The site on this Amycolatopsis carrier domain-containing protein poses a problem of mixed chemistry. Its helices expose leucine and phenylalanine side chains that are poorly solvated by water, while serines and charged residues lie right beside them. A binder has to cover the oily surface without stranding the polar groups.

Target sequence: MSIDEFLEIVARECGLYLTQDDLRTDFDQLPRWDSFHLLKLLSAFEAATGRPLSATRFLESRSLADLHAQVGTTE

Starting nanobody (VHH): QVQLVESGGGLVQAGDSLRLSCAASGRTFGDYLNGWFRQALGKEREFVAVIRSTGGVTYYTDSVKGRFTISRDNAKNTVYLQMNSLKPEDTAVYYCARIPANMREFFLRGLPLVYWGQGTQVTVSS

Computed backbone of the complex, before any changes:
Amino acid sequence: MSIDEFLEIVARECGLYLTQDDLRTDFDQLPRWDSFHLLKLLSAFEAATGRPLSATRFLESRSLADLHAQVGTTE
Amino acid sequence: QVQLVESGGGLVQAGDSLRLSCAASGRTFGDYLNGWFRQALGKEREFVAVIRSTGGVTYYTDSVKGRFTISRDNAKNTVYLQMNSLKPEDTAVYYCARIPANMREFFLRGLPLVYWGQGTQVTVSS
Repeated sequence: MSIDEFLEIVARECGLYLTQDDLRTDFDQLPRWDSFHLLKLLSAFEAATGRPLSATRFLESRSLADLHAQVGTTE
Repeated sequence: QVQLVESGGGLVQAGDSLRLSCAASGRTFGDYLNGWFRQALGKEREFVAVIRSTGGVTYYTDSVKGRFTISRDNAKNTVYLQMNSLKPEDTAVYYCARIPANMREFFLRGLPLVYWGQGTQVTVSS
């Protein structure tokens, strides 16, 4: 999944209009970031990729870059 | 610090209903989510449903929408999952979870990201 596609899904599901620089920012430094966003993104990315994703790995992620890496892999 | 105990699992037939309960003890700082997840044998733990501690906003995975309902009883400190029209594909160990809503405070405090219960088995036979 491209970075642009990833960020479009984040904007659509969470209403957060982020840049490529925000991918590496830890969640604890992102304004208005909320665990509810993670669960919405988990469902949206499973639908977009057609692949099951690990809920436990998603919930343990520290940044959007960590999520993007999981969406792009088979593990 | 927080303990979660699931109950209400069992063996049922396709089309049946079950109600799962998650009794919580201990306190979580701030706003949090209560969720249900499930794990079938040999598969990843997947999200099922969540309810926010304030405002009661809910969200469901697509495969359970219209069949499952998550709810809270604040007086009993208990979260429920009402599962209707059960299918064999719903067979799994069901886990309840408590997730801090504000991850900034979580990371700063060094607390566990997610508190999990022990799980309750749900088996749906055809």

Residues are numbered sequentially along each chain, not by an antibody scheme. All structures and verdicts on binding here are computed predictions, and none has been tested by experiment. Each mutant is compared with the parent, the best design up to that point, and every swap is in the binder.

## Mutant 1: L33R/V57L/I99V/L113F

In the starting design, L33 of CDR1 lies against target S35 and F36, and V57 of CDR2 against F36. In CDR3, I99 meets target L59, while L113 grazes L59 and E60. The mutant ranks worse. R33 forms a salt bridge with target D34, L57 stays on F36, and F113 reaches L38 and L59. However, V99 leaves L59, and binder R45 and R104 lose their hydrogen bonds to the target backbone, losses that may outweigh the gains.

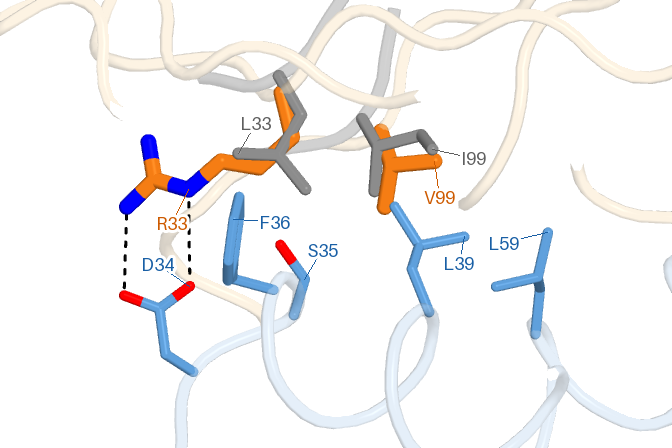
L33R and I99V near target D34, S35, F36 and L59, with old side chains gray, new ones orange and target residues blue. Throughout, dashed lines are the polar contacts of just the one model drawn; the text follows the consensus of the predictions, so the two can differ.

## Mutant 2: F106Y

This swap adds a hydroxyl to a CDR3 ring that has no lasting contact with the target. The ranking hardly moves, and the parent stays. Y106 finds no partner either, and although binder M103 slips off target F27, that appears to cost little.

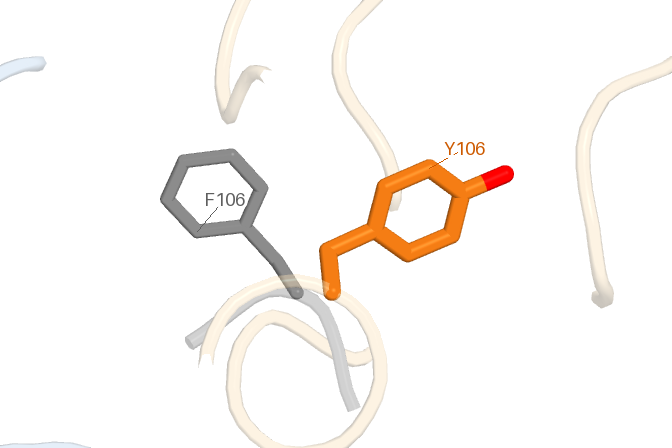
F106Y, with no target residue near enough to draw.

## Mutant 3: R52V/V57M/I99S/A101Y

R52 of CDR2 forms a salt bridge with target D34, and A101 of CDR3 shares a backbone hydrogen bond with S35. V57 and I99 cover target F36 and L59. The calculation strongly disfavors the mutant and cannot place it reliably, so its contacts are unknown. Removing a charge pair, shrinking a hydrophobic side chain and putting a ring beside S35 could each contribute.

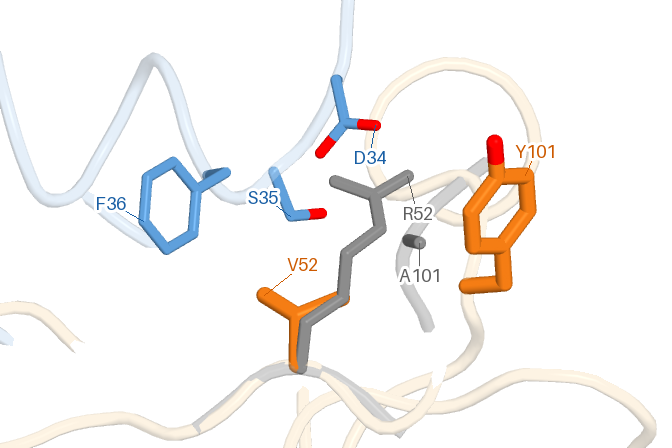
A101Y and R52V, superimposed on the parent's pose, near target D34, S35 and F36.

## Mutant 4: V57E/L113Y

V57 rests on target F36, and L113 only brushes L59 and E60. This mutant is expected to be a stronger binder and becomes the parent. E57 still touches F36, which binder R52 now also meets. Y113 lies against target L59 and hydrogen-bonds to S35. Tyrosine plausibly suits a spot where a leucine adjoins a serine, but the paired swaps leave the source of the gain open.

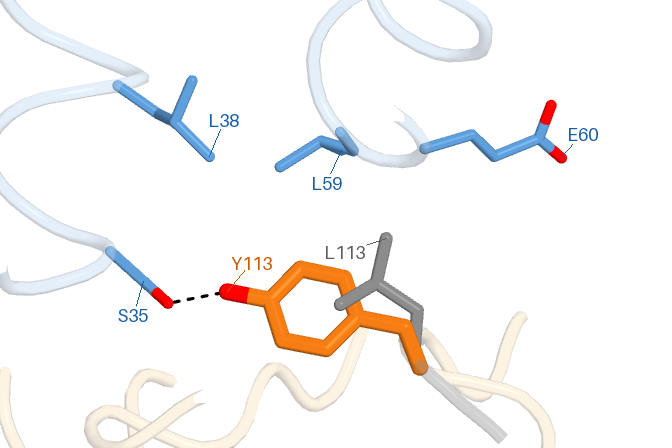
L113Y among target S35, L38, L59 and E60.

## Mutant 5: A101N/R104I

Both positions make polar contacts from CDR3: A101 bonds through its backbone to target S35, and R104 lies along D28 and bonds to its backbone. The mutant scores below the parent. N101 touches target D34 but loses the S35 bonds, and I104, whose side chain cannot donate a hydrogen bond, loses hold of the target. Removing these anchors is the likely cost.

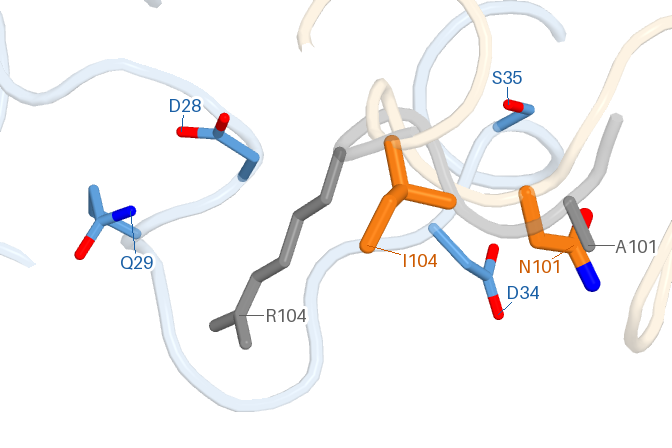
A101N and R104I near target D28, D34 and S35.

## Mutant 6: V50H/Y113H

V50 of CDR2 sits on target F36 and L39, while Y113 spans S35 and L59. With histidine at both positions, the design ranks far worse. H50 keeps the same neighbors, probably pressing a polar ring against an oily surface, and H113 only skims L59 and E60. Binder Y59 also leaves F36, and binder E46 approaches the target's E46, a potentially repulsive pairing.

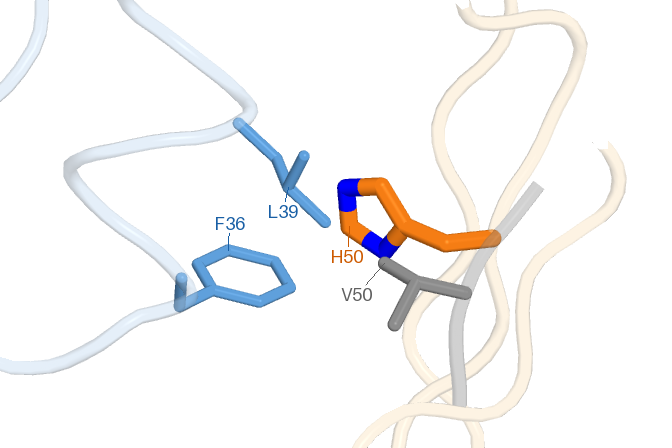
V50H beside target F36 and L39.

## Mutant 7: G55D

G55 lies in CDR2 and has no regular partner on the target. The swap is disfavored by the calculation. D55 has no partner either, so contacts do not explain the result. The loop may need glycine's backbone freedom, or the added negative charge may be unwelcome.

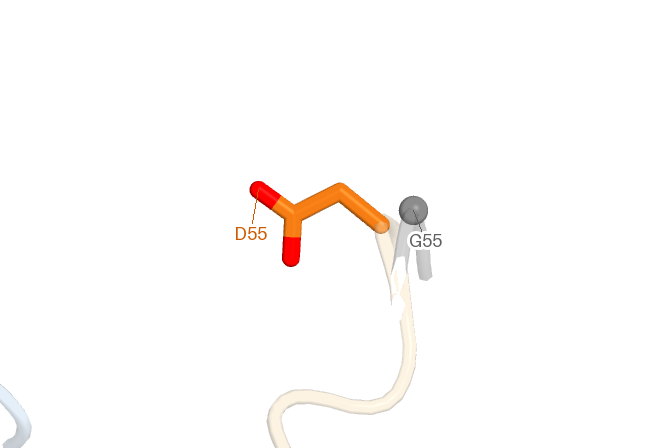
G55D, with no target residue within drawing range.

## Mutant 8: F106Y

The hydroxyl is added again, now in the parent carrying E57 and Y113, where F106 still sits clear of the target. The mutant scores level with the parent and is not kept. Y106 remains unengaged, so in this setting the extra polar group seems to have nothing to act on.

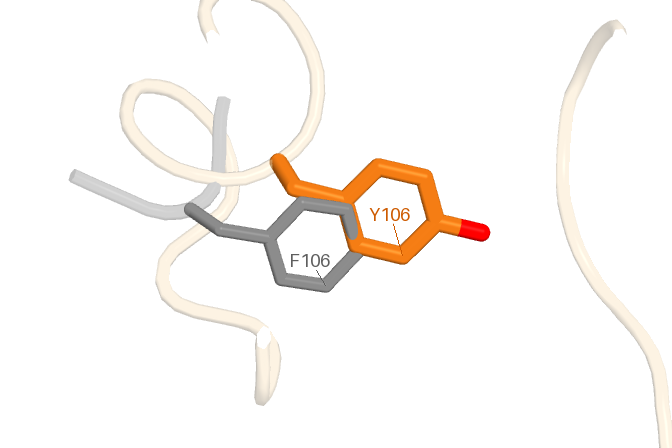
F106Y in the V57E/L113Y background, with no target residue close enough to show.

## Mutant 9: L108R

L108 of CDR3 makes glancing contact with target D28. Arginine here ranks about the same, leaving the parent in place. Despite its opposite charge, R108 forms no lasting pair with the aspartate. Binder Y113 loses its hydrogen bond to target S35, a first hint that this bond is dispensable.

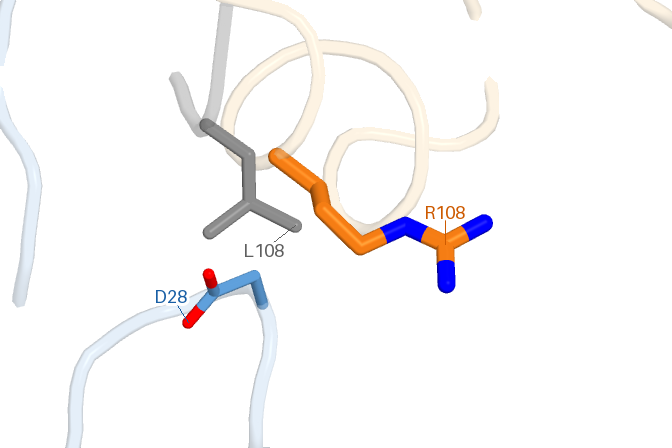
L108R near target D28.

## Mutant 10: L33T/V50I/Y113M/V114T

L33 covers target S35 and F36, V50 covers F36 and L39, Y113 spans S35 and L59, and V114 of CDR3 touches L59. The result is expected to be a weaker binder. T33 hydrogen-bonds to S35 and the F36 backbone, and I50 keeps its neighbors, but M113 and T114 hardly reach L59. In the framework, E44, R45 and F47 lose target S54, A55 and L39, respectively. The new polar bonds apparently fail to repay this loosening.

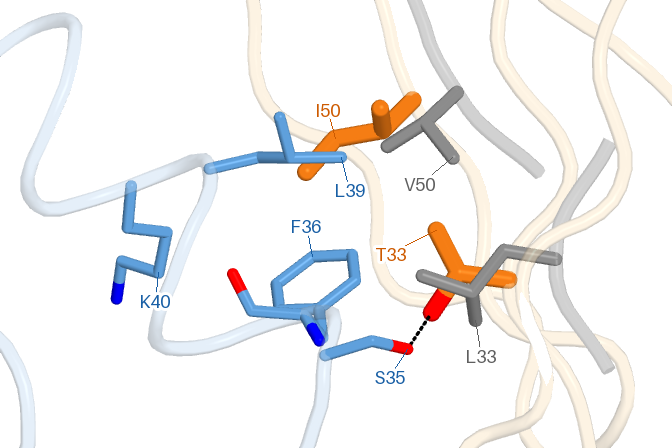
L33T and V50I near target S35, F36, L39 and K40.

## Mutant 11: A101V

A101 holds target S35 through its main chain. The calculation has no clear preference for valine, so alanine stays. V101 touches target D34 and retains the backbone-to-backbone bond with S35, though Y113 loses its own bond to that serine. The contrast with mutant 5 suggests that the main-chain bond matters, although R104 also changes there.

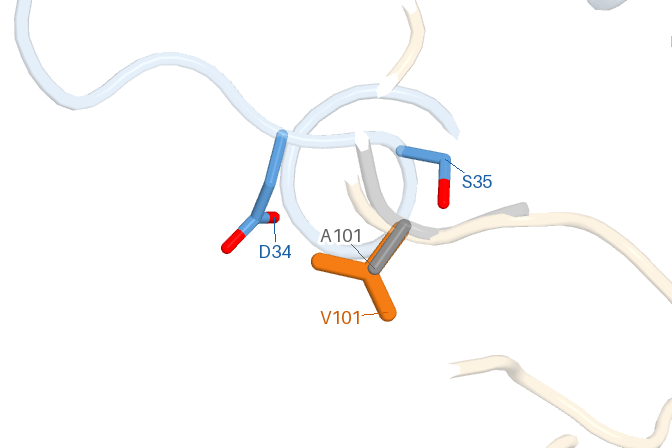
A101V beside target D34 and S35.

## Mutant 12: Y59N/Y113L

Binder Y59, in CDR2, lies across target F36, K40 and S43, and Y113 contacts S35 and L59. The mutant ties roughly with the parent and is set aside. N59 hydrogen-bonds to S43 and the L39 backbone while still touching K40. Both L113 and V114 come away from the target. Well-placed polar bonds at position 59 may offset the lost aromatic contacts.

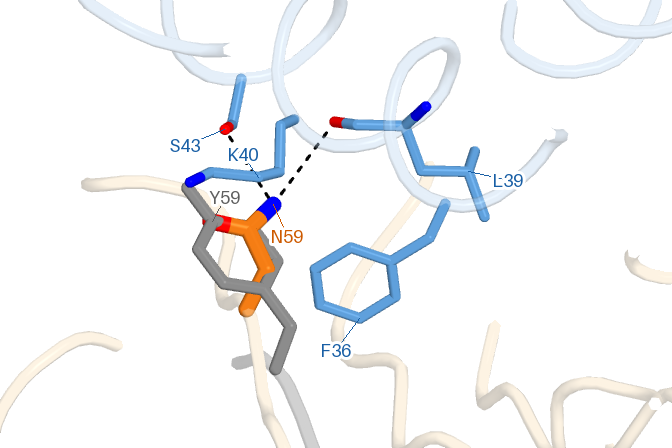
Y59N among target F36, L39, K40 and S43.

## Mutant 13: R52Y/F107M

R52 pairs with target D34 and leans on F36, while F107 of CDR3 lies against R62. Together the swaps score below the parent. Y52 offers D34 only a neutral hydrogen bond and leaves F36, and M107 moves from R62 to D28. Either the lost salt bridge or the lost ring beside the arginine could be responsible.

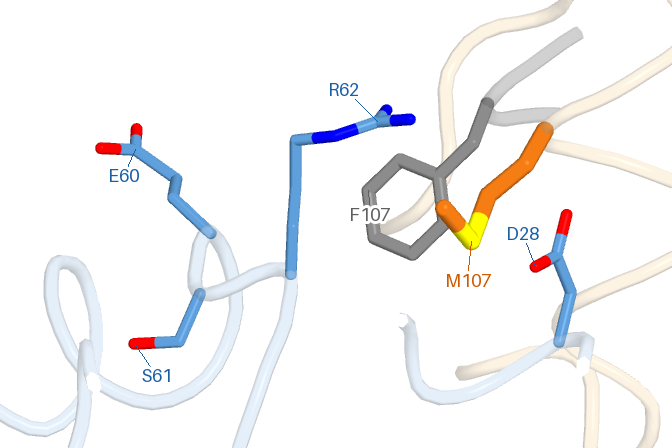
F107M near target D28, E60, S61 and R62.

## Mutant 14: V50Y/Y59I

Both CDR2 residues touch target F36, with V50 also meeting L39 and Y59 meeting K40 and S43. This pair ranks worse. Y50 retains only L39, I59 merely grazes K40, and binder L33 and Y113 lose their contacts with S35. Tyrosine may be too bulky at position 50, and isoleucine cannot supply the hydrogen bonds that asparagine makes at 59.

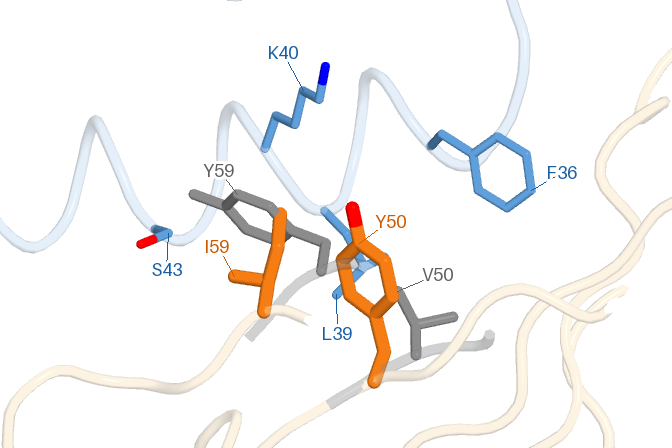
Y59I and V50Y near target F36, L39, K40 and S43.

## Mutant 15: Y113F

This swap removes only the hydroxyl that bonds to target S35, leaving the ring that meets L59. Predicted binding is essentially unchanged, and the parent keeps Y113. F113 still rests on L59. The hydroxyl therefore seems to add little, and the gain in mutant 4 more likely reflects the ring, E57 or both.

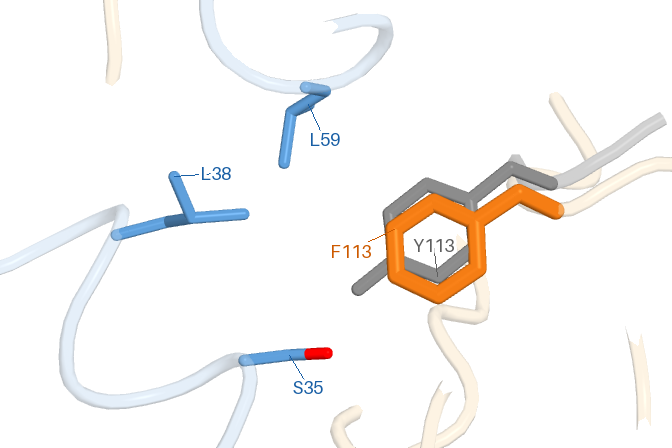
Y113F near target S35, L38 and L59.

## Mutant 16: L33V/E57F/F107N/Y113H

L33 touches target S35 and F36, E57 touches F36, F107 meets R62, and Y113 spans S35 and L59. The calculation disfavors the combination. V33 keeps only F36, F57 scarcely reaches it, and H113 again just skims L59 and E60. N107 exchanges R62 for a hydrogen bond to D28. Contact thins in several places, so no single swap can be blamed.

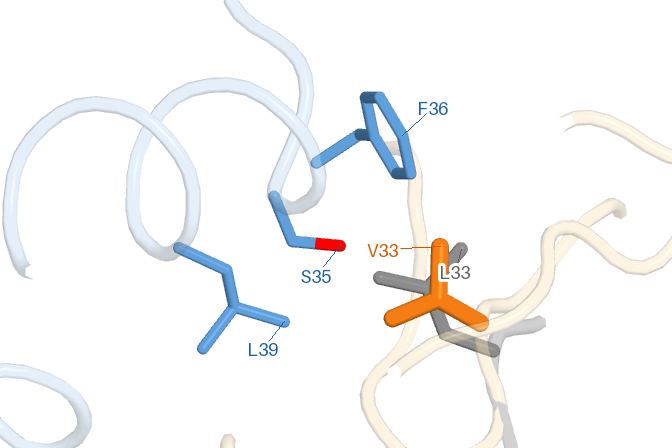
L33V beside target S35, F36 and L39.

## Mutant 17: M103F/F106Y/L108R/R109G

All these swaps fall in CDR3. M103 touches target F27 and L38, L108 brushes D28, and F106 and R109 have no stable partners. The mutant scores above the parent and replaces it.

F103 keeps F27 and L38 and adds D28, W33, D34 and S35. Y106 now lies against S35 and L59 and hydrogen-bonds to the L59 backbone. R108 and G109 stay clear of the target, but binder F107 and P112 gain E60, and G110 bonds to R62. Meanwhile, I99 and Y113 give up L59, and Y113 loses its bond to S35.

The loop appears to reseat itself, perhaps helped by the broad ring at 103 and the flexibility of glycine. F106Y and L108R are each neutral alone, so any benefit from them probably depends on the accompanying swaps.

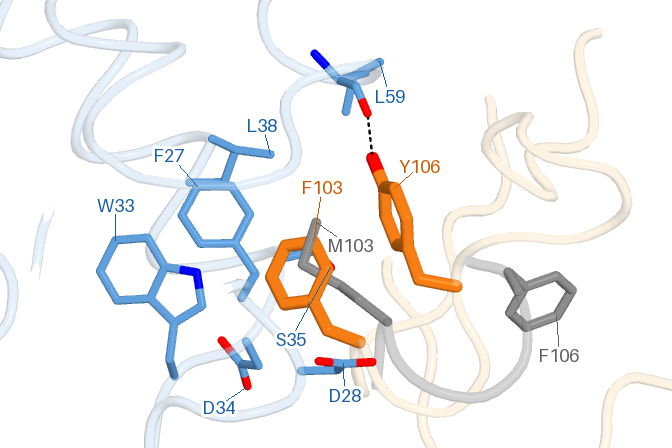
M103F and F106Y among target F27, D28, W33, D34, S35, L38 and L59.

## Mutant 18: F103Y

F103 lies among target F27, D28, W33, D34, S35 and L38. Adding a hydroxyl is favored by the calculation, and this mutant becomes the parent. Y103 keeps those neighbors except L38. The gain belongs to this swap, yet no new hydrogen bond appears to explain it. A more polar ring may simply suit surroundings rich in aspartate and serine.

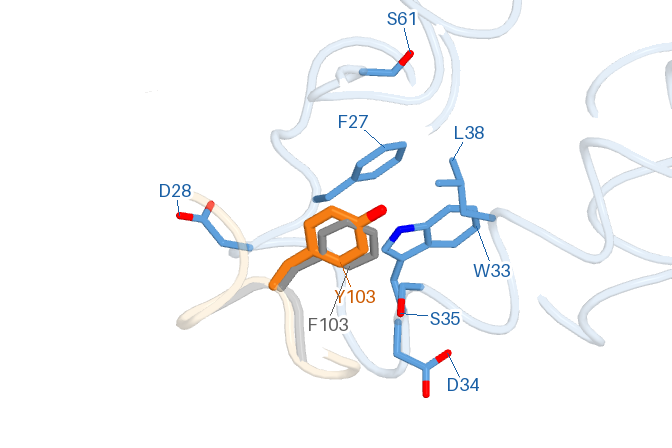
F103Y near target F27, D28, W33, D34, S35 and L38.

## Mutant 19: L33V/Y103K/R104G/F107D

L33 contacts target S35 and F36, and Y103 lies against F27, D28 and W33 through S35. R104 now only grazes D28, and F107 meets E60 and R62. A weaker binder is predicted. D107 forms a salt bridge with R62, and K103 and G104 bond to D28 through their backbones. K103 also bonds to the L59 backbone, but it abandons the aromatic neighbors and brings positive charge near R62. V33 and Y106 lose S35, and framework E44 and R45 disengage. The new polar links probably cannot replace so much close contact.

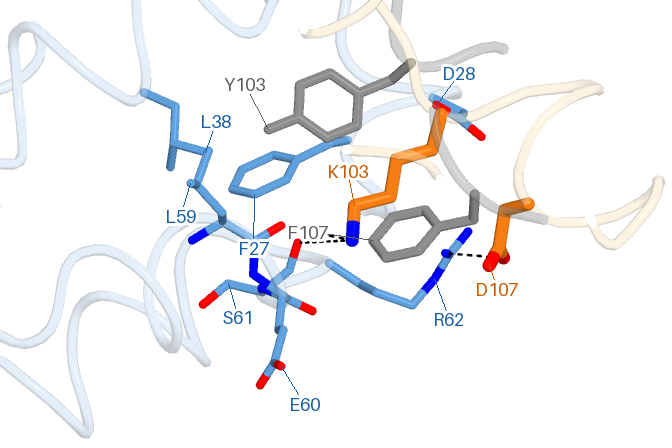
Y103K and F107D near target F27, D28, L59, E60 and R62.

## What the predictions favor

The best design overall is mutant 18, which carries V57E/M103Y/F106Y/L108R/R109G/L113Y. It ranks far better than the starting nanobody, and its interface is predicted with confidence.

Final sequence: QVQLVESGGGLVQAGDSLRLSCAASGRTFGDYLNGWFRQALGKEREFVAVIRSTGGETYYTDSVKGRFTISRDNAKNTVYLQMNSLKPEDTAVYYCARIPANYREYFRGGLPYVYWGQGTQVTVSS

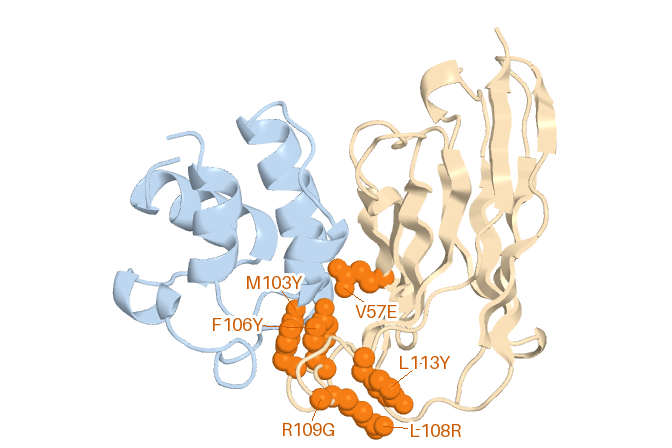
The whole final complex, with the target pale blue, the binder pale orange and side chains that differ from the start as orange spheres.

The predictions favor hydrophobic cover for target F36, L39 and L59, supplied by binder L33, a compact V50 and framework F37, F47 and W116. Around this core, they favor keeping R52 paired with target D34, the backbone of P100 and A101 bonded to S35, and the R45 backbone bonded to A55. Position 59 seems to need a side chain that reaches target K40 and S43, as tyrosine and asparagine do.

In CDR3, the favored arrangement is aromatic: tyrosine at 103 against target F27 and W33, Y106 against L59 and its backbone, and F107 beside E60 and R62. Tyrosine over phenylalanine at 103 is the only gain isolated to a single swap.

The calculation disfavors aspartate at 55. It also disfavors combinations that put large or polar rings at 50, histidine at 113 or a shorter or charged residue at 33, or that remove R52 or F107, though individual blame is uncertain. Across these mutants, new salt bridges and hydrogen bonds do not improve the predicted binding when they come at the expense of hydrophobic cover and backbone anchors.